# Reading a nanobody interface on an S24/S26 peptidase domain

The nanobody covers a patch of strands and loops on its target, a peptidase S24/S26A/S26B/S26C domain-containing protein. Aliphatic and aromatic side chains make much of this surface hydrophobic, with charged and polar groups around them.

Target sequence: MDDGAPLPAAAGPGPGMAAVALYDVEGAAGDGRSLEGERVEGELYFPEAQLAALGVSPGQVAGVKVRGDSMEGTLDDGDWVLVDLANRDPRRSGVFLLWQSGERRIKRVQRLPGGALQLISDNTHYPPEMIRPEDMRDVEILGRCEVRIGRVS

Starting nanobody: ELQLVESGGGLVQAGGSLTVSCAASGFTVSEFILGWSRQAPGKERELVAAILPDGSTRYADTVKGRFTISRDNAKNTLYLQMNSLKPEDTAMYYCAARRGISDWVILLLFDYWGQGTQVTVSG

This is the structural model for those sequences.
């Protein structure tokens, strides 16, 4: 009964609710020296308990827009994914948001022997990529993609 | 064990200056993204400044030009110099850290937090 849908997004979240900011990572904003430089496309509002039930930390989650077709089969161009920014360990294989040389990318990540990472596009038209241990300083796993929100058509 | 301990907070008159410090132990500050956040009563925590491993800095628009973040690698200490203080700068100030290189959504990325130091601006 108390879990009813929130009112329109013009009001901020109430108690026990979390706002999840939605980012289009291809957009640039600000002068690069401002913390407000990231452009927020909108927000989604969830009960905190609902985010926890989906396996996502309510205070460390971002929504990210999927661009392109490299993850087709799993994520489609234009989908939103909720990224758990507290979950960055690829020992459990999964789809991650990562930062590589100034770009944010969404790939399936598999740890390889010797500490390398294999980045896998779920669209098999795209070949896998490998990040060697010596190149890891230019790569950061930002968080695990846990929830997909997409149009039905 | 990684620890962050803030100090240097206090009461200051509007228009005044104050420096807060954050002593780090258990890690090398130059390998981490470091930041200062603040939280006023009844308000959400906001990130005010960050310094990346490469030394580049980021500031919230509300403090840009008035606050300066810096680190002293030899002392393993992070600083926030606050000038031209306003009553709305009154808050508990926390230092925070995360190993990483990306400046995307920094506030949500911090893994380690200090206990905070109170800054109160009167007038």
């Amino acid at each position: 009964m108390d879990d009813g849908a929130p009112l329109p997004a013009a009001a901020g979240p109430g108690p026990g609710m979390a706002a999840v900011a939605l980012y289009d990572v291809e957009g640039a904003a600000g002068d690069g020296r401002s913390l407000e430089g990231e452009r927020v496309e909108g927000e989604l509002y969830f009960p905190e308990a609902q985010l926890a039930a989906l396996g996502v930390s309510p205070g460390q989650v971002a929504g990210v827009k999927v661009r392109g077709d490299s993850m087709e089969g799993t994520l489609d161009d234009g989908d939103w994914v909720l990224v758990d920014l507290a979950n960055r360990d690829p020992r459990r294989s999964g789809v991650f948001l990562l930062w590589q040389s100034g770009e944010r990318r969404i790939k399936r990540v598999q740890r390889l022997p010797g500490g390398a990472l294999q980045l896998i596009s779920d669209n098999t038209h795209y070949p896998p990529e490998m990040i060697r241990p010596e190149d890891m300083r230019d790569v950061e796993i930002l968080g695990r993609c846990e929830v997909r929100i997409g149009r039905v058509s | 064990e990684l620890q962050l301990v803030e100090s240097g907070g206090g009461l200051v008159q509007a228009g005044g200056s104050l420096t807060v410090s954050c002593a780090a132990s258990g890690f090398t500050v130059s390998e981490f993204i470091l930041g200062w956040s603040r939280q006023a009563p009844g308000k959400e925590r906001e990130l005010v400044a960050a310094i990346l491993p490469d030394g580049s800095t980021r500031y919230a628009d509300t403090v840009k030009g008035r606050f300066t973040i810096s680190r002293d690698n030899a002392k393993n200490t992070l600083y926030l110099q606050m000038n031209s203080l306003k009553p709305e700068d009154t808050a508990m100030y926390y230092c925070a850290a995360r190993r990483g290189i990306s400046d995307w959504v920094i506030l949500l990325l911090f893994d380690y937090w200090g206990q905070g130091t109170q800054v109160t601006v009167s007038g």

The binder's CDR3 loop makes most of the contacts, reaching target Tyr23, Gln60, Arg88, Trp99 and Glu140, while CDR2 and the framework meet the target loop around Leu35. Numbering is sequential along each chain and follows no antibody scheme.

All structures and outcomes here are a structural model's predictions, plausible but unmeasured. Substitutions are always in the binder, and each variant is compared with the reference, the best design so far.

## 1. Arg99Pro and Leu108Gln

Q: Binder Arg99 grazes target Glu140, while binder Leu108 rests on target Leu85 and hydrogen-bonds through its backbone to Gln60. What do proline and glutamine do here?

A: The variant is expected to be a much weaker binder, with no reliable pose. Neither substitution can be blamed individually.

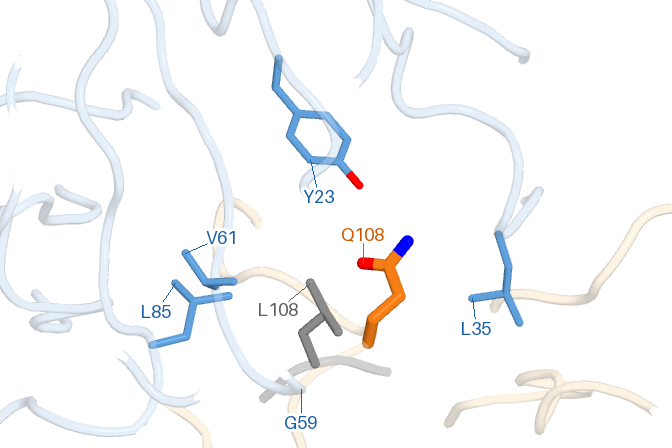
Leu108Gln on the reference pose, with the old side chain gray, the new one orange and target residues, including Tyr23 and Leu85, blue. Each close-up shows one of several predicted models, with close polar atoms joined by dashes; the text follows the consensus of the predictions, so the two can differ.

## 2. Ser102Tyr

Q: Binder Ser102 lies against target Trp99, its backbone hydrogen-bonded to target Glu140. How does tyrosine fare?

A: A much weaker binder is expected, and its placement is uncertain. The ring probably needs more room than this site offers.

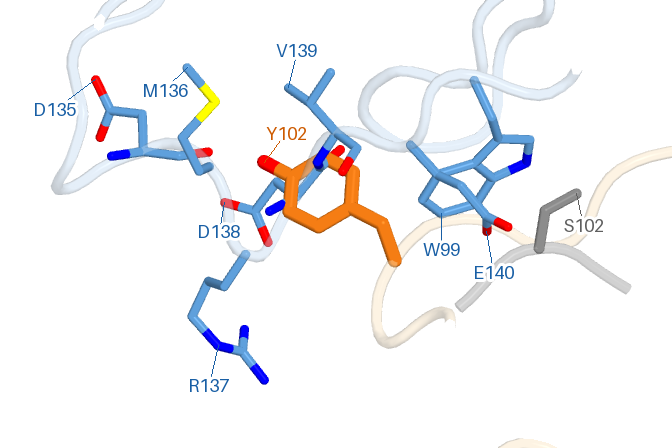
Ser102Tyr on the reference pose, near target Trp99, Asp138 and Glu140.

## 3. Gly100Arg and Phe110Ser

Q: Binder Gly100 and Phe110 only brush target Glu140 and Gln60, respectively. What if they become arginine and serine?

A: This pair is expected to give a much weaker binder, lacking a dependable pose. Glycine's flexibility or phenylalanine's bulk may help shape CDR3.

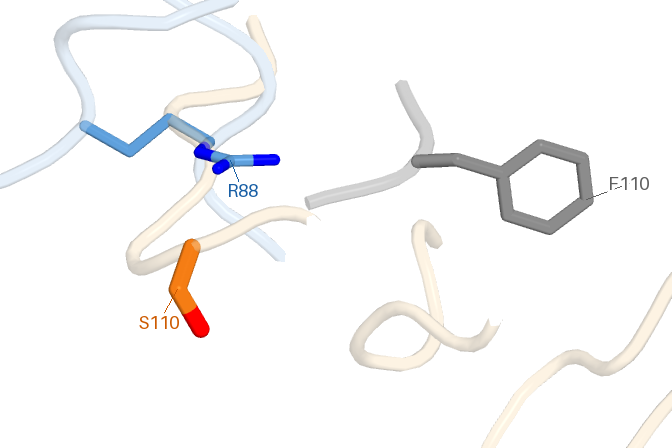
Phe110Ser on the reference pose, near target Arg88.

## 4. Ser102Trp

Q: What happens when tryptophan replaces binder Ser102, beside target Trp99 and Glu140?

A: We expect a much weaker binder, with no settled placement. Two large aromatics now fare alike, suggesting that this position needs a small residue.

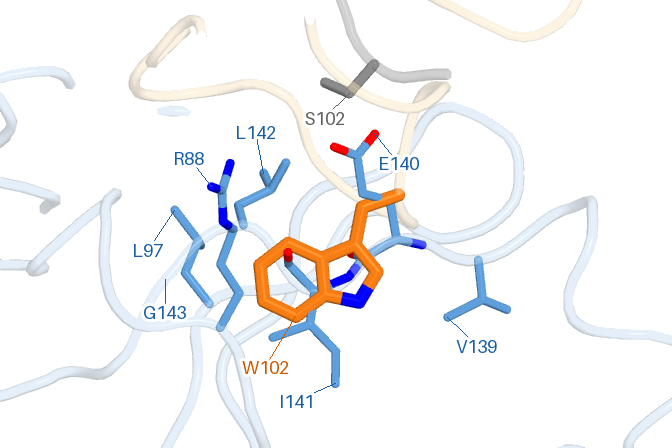
Ser102Trp on the reference pose, near target Leu97, Glu140 and Leu142.

## 5. Arg98Ser and Asp111Leu

Q: Binder Arg98 forms a salt bridge with target Glu140 but sits near the like-charged target Arg88, which pairs with binder Asp111. What follows from neutralizing both binder residues?

A: The result is expected to be a much weaker binder and cannot be placed reliably. Losing two salt bridges is a plausible cause, though their shares are unknown.

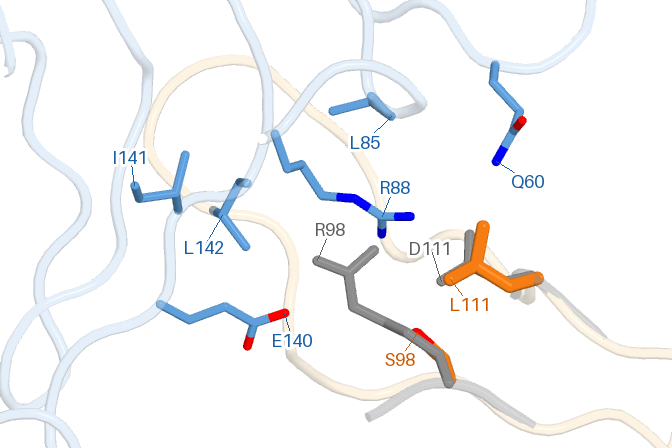
Arg98Ser and Asp111Leu on the reference pose, near target Arg88 and Glu140.

## 6. Arg98Tyr and Leu108Pro

Q: Binder Arg98 pairs with target Glu140, and binder Leu108 meets target Gln60 and Leu85. How do tyrosine and proline compare?

A: Together they are expected to make a much weaker binder, without a clear pose. Tyrosine removes a charge and proline constrains the backbone, and either could be responsible.

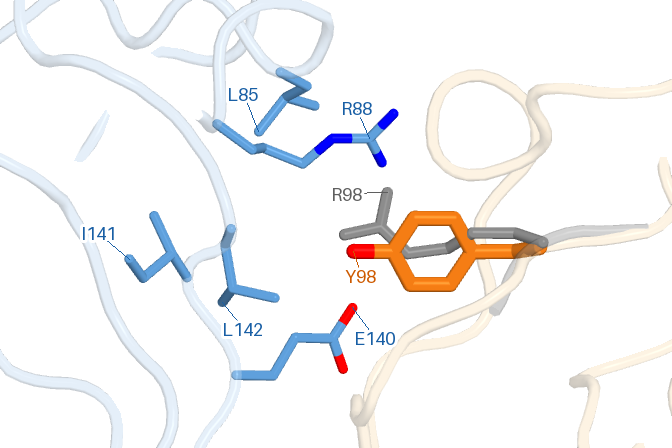
Arg98Tyr on the reference pose, near target Arg88 and Glu140.

## 7. Val105Phe and Leu108Ile

Q: Binder Val105 leans on target Tyr23, and binder Leu108 on target Leu85. What comes of exchanging them for other hydrophobic residues?

A: Predicted binding is about the same, so the reference stays. Binder Phe105 reaches target Tyr23, Ala62, Val64, Leu85 and Leu97, with a backbone hydrogen bond to Glu38. Binder Ile108 touches target Tyr23 and Leu85. Losses may offset these gains: binder Trp104 leaves target Val64, and binder Leu109 loses its backbone bond to target Arg88.

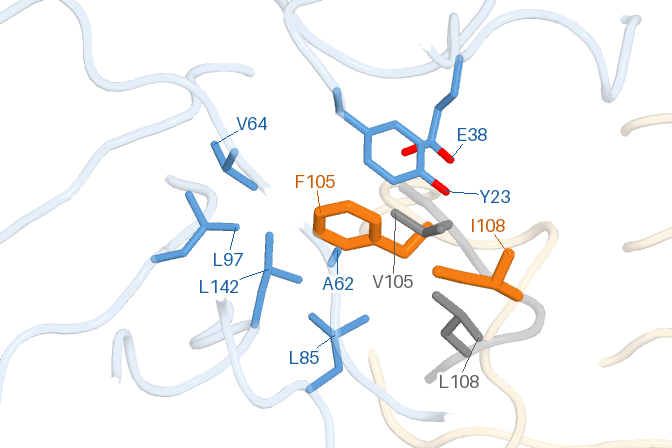
Val105Phe and Leu108Ile among target Tyr23, Val64, Leu85 and Leu97.

## 8. Trp104Tyr

Q: Binder Trp104 nestles among target Tyr23, Ala62, Val64, Leu97, Arg104 and Leu142, and hydrogen-bonds to Glu38. What does a smaller aromatic do?

A: Little change in binding is expected, and tryptophan stays. The tyrosine contacts target Glu38, Trp99 and Leu142 and hydrogen-bonds to target Arg104. This broad patch seems to accommodate either ring.

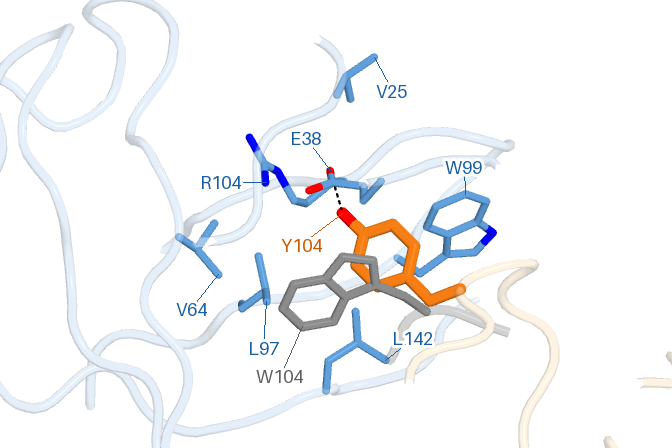
Trp104Tyr among target Glu38, Trp99, Arg104 and Leu142.

## 9. Arg98Tyr

Q: Suppose tyrosine replaces binder Arg98, the partner of target Glu140, with nothing else altered. What then?

A: A much weaker binder is expected, with no trustworthy pose. This substitution suffices for a loss like that of variant 6, probably because the salt bridge matters.

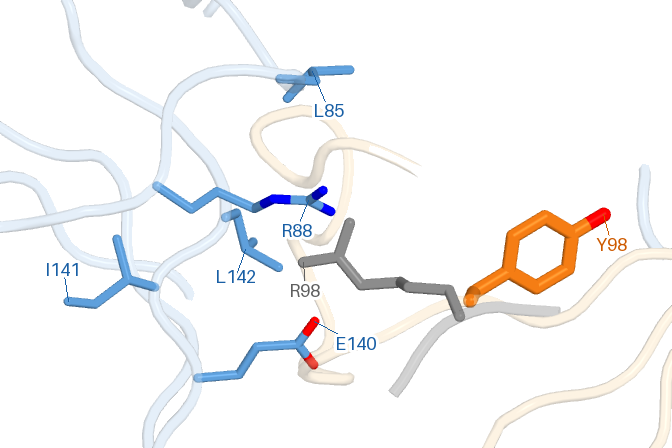
Arg98Tyr on the reference pose, near target Leu85, Arg88 and Glu140.

## 10. Tyr59Glu

Q: In CDR2, binder Tyr59 makes backbone-to-backbone hydrogen bonds with target Arg33 and Leu35. How does glutamate fare?

A: The variant is expected to bind about as well and is not kept. The glutamate only skims target Leu35 and Glu36, and CDR3 loses backbone bonds to target Gln60 and Arg88. Tyrosine appears dispensable here.

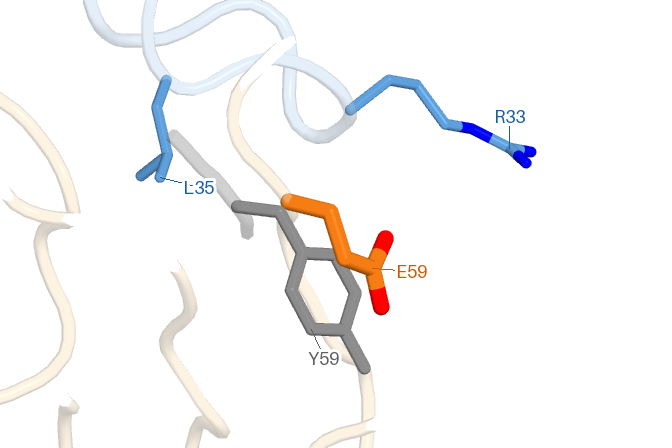
Tyr59Glu beside target Arg33 and Leu35.

## 11. Arg99Thr

Q: Binder Arg99 has only marginal contact with target Glu140. What does threonine change?

A: It is expected to produce a much weaker binder, with an unresolved pose. The contacts do not explain this, though a β-branched residue might alter the loop's shape.

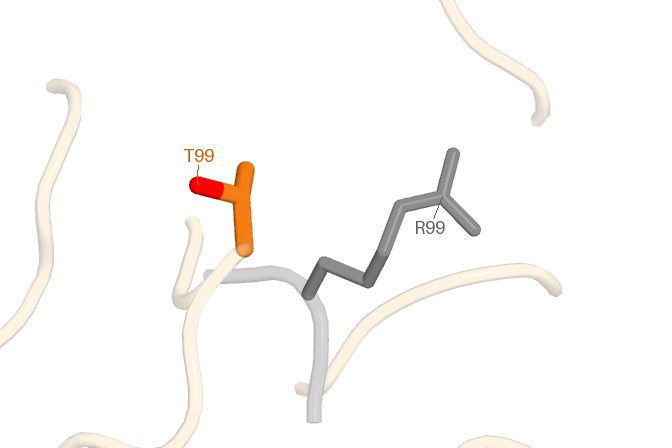
Arg99Thr on the reference pose, with no target residue close enough to draw.

## 12. Arg99Pro

Q: And if proline alone replaces binder Arg99, at the fringe of target Glu140?

A: This variant is expected to be a stronger binder and becomes the reference. Proline also hardly touches target Glu140, but its neighbours adjust. Binder Ser102 gains a hydrogen bond to target Glu140, binder Asp103 meets target Trp99, and binder Val105 moves from target Tyr23 to Leu35. Backbone bonds to target Gln60 and Arg88 are lost. Proline may favor a useful loop shape that arginine and threonine do not, although variant 1 shows that context matters.

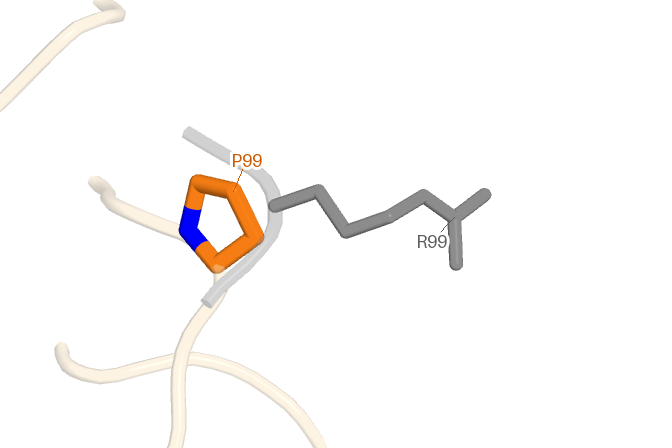
Arg99Pro, with no target residue close enough to draw.

## 13. Pro53Arg and Leu108Gln

Q: Binder Pro53, in CDR2, has no lasting target contact, and binder Leu108 now rests against target Gln60 and Leu85. What do arginine and glutamine bring?

A: A stronger binder is expected, and both substitutions join Pro99 in the reference. Binder Gln108 hydrogen-bonds to target Tyr23 and, through its backbone, to Gln60. Binder Phe110 and Asp111 also gain hydrogen bonds to target Gln60, as does binder Asp103 to target Trp99.

The amide seems suited to this polar edge. Yet only Pro53Arg separates this design from variant 1, so it matters in this combination. Arg53 makes no steady contact with the target, which suggests an indirect effect.

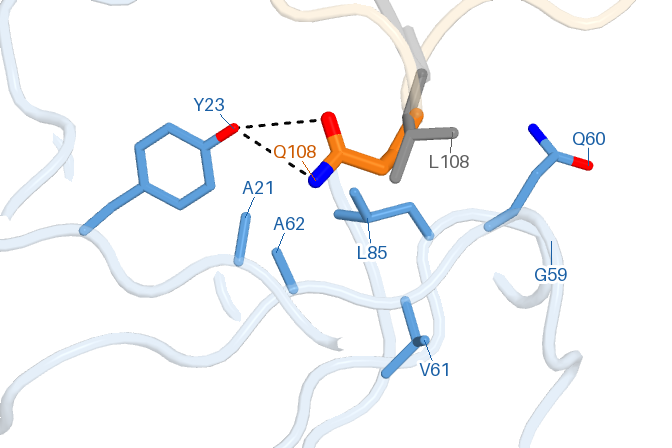
Leu108Gln among target Tyr23, Gln60 and Leu85.

## 14. Ile106Asn and Asp111Ile

Q: Binder Ile106 lies against target Tyr23 and Glu36, while binder Asp111 bonds with target Gln60 and Arg88. What if the first turns polar and the second hydrophobic?

A: We expect a much weaker binder, with no convincing placement. Lost packing, the lost salt bridge or both could account for it.

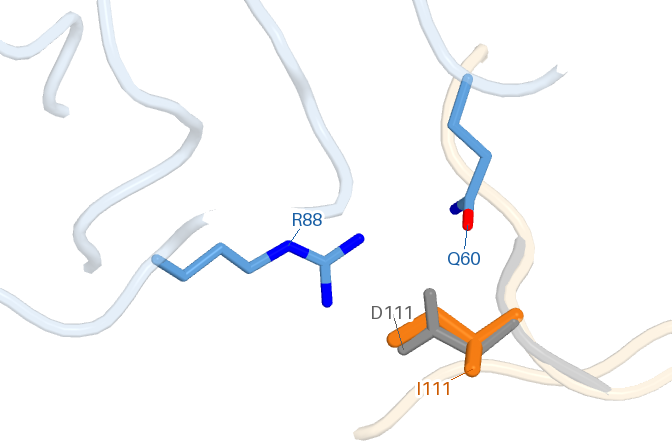
Asp111Ile on the reference pose, near target Gln60 and Arg88.

## 15. Asp103Tyr

Q: Binder Asp103 hydrogen-bonds to target Trp99. How does an aromatic ring serve there?

A: The variant is expected to be a weaker binder. Tyrosine settles against target Trp99, the pose shifts, and hydrogen bonds from binder Gln108 to target Tyr23 and from binder Phe110 to target Gln60 disappear. Aspartate's directional bond may keep the loop aligned.

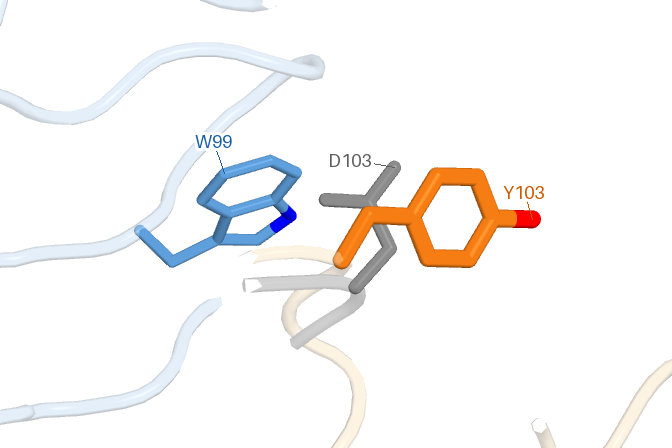
Asp103Tyr beside target Trp99.

## 16. Asp103Leu

Q: Leucine is closer in size to binder Asp103. What happens when it faces target Trp99 instead?

A: A much weaker binder is expected, and aspartate stays. Leucine touches target Trp99 without a hydrogen bond, while binder Gln108 loses its bonds to target Tyr23 and Gln60, and binder Phe110 its bond to the latter. As with tyrosine, packing seems a poor replacement for the polar contact.

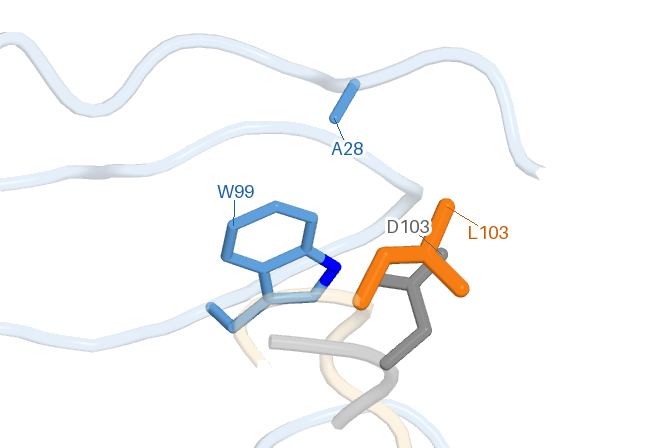
Asp103Leu near target Ala28 and Trp99.

## The best design

Variant 13, carrying Pro53Arg, Arg99Pro and Leu108Gln, ranks highest and is expected to be a much stronger binder than the start.

Final sequence: ELQLVESGGGLVQAGGSLTVSCAASGFTVSEFILGWSRQAPGKERELVAAILRDGSTRYADTVKGRFTISRDNAKNTLYLQMNSLKPEDTAMYYCAARPGISDWVILQLFDYWGQGTQVTVSG

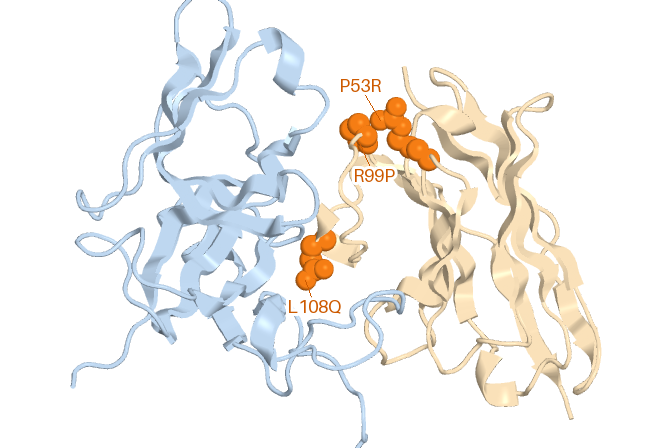
The final complex, with the target pale blue, the binder pale orange and the side chains of Pro53Arg, Arg99Pro and Leu108Gln as orange spheres.

## What this target wants

The predictions favor a CDR3 with a hydrophobic center and complementary charges at its ends. Binder Arg98 pairs with target Glu140, and binder Asp111 with target Arg88, although Asp111 is never changed alone. Between them, binder Ile101, Ile106, Leu109 and an aromatic at 104 supply packing.

They also favor a small serine at binder position 102, a hydrogen-bonding aspartate at 103 and proline at 99, with glutamine at 108 when arginine at 53 accompanies it. They argue against large aromatics at 102, tyrosine or leucine at 103, threonine at 99 and removing the charge at 98. Even residues that scarcely reach this target can strongly change predicted binding.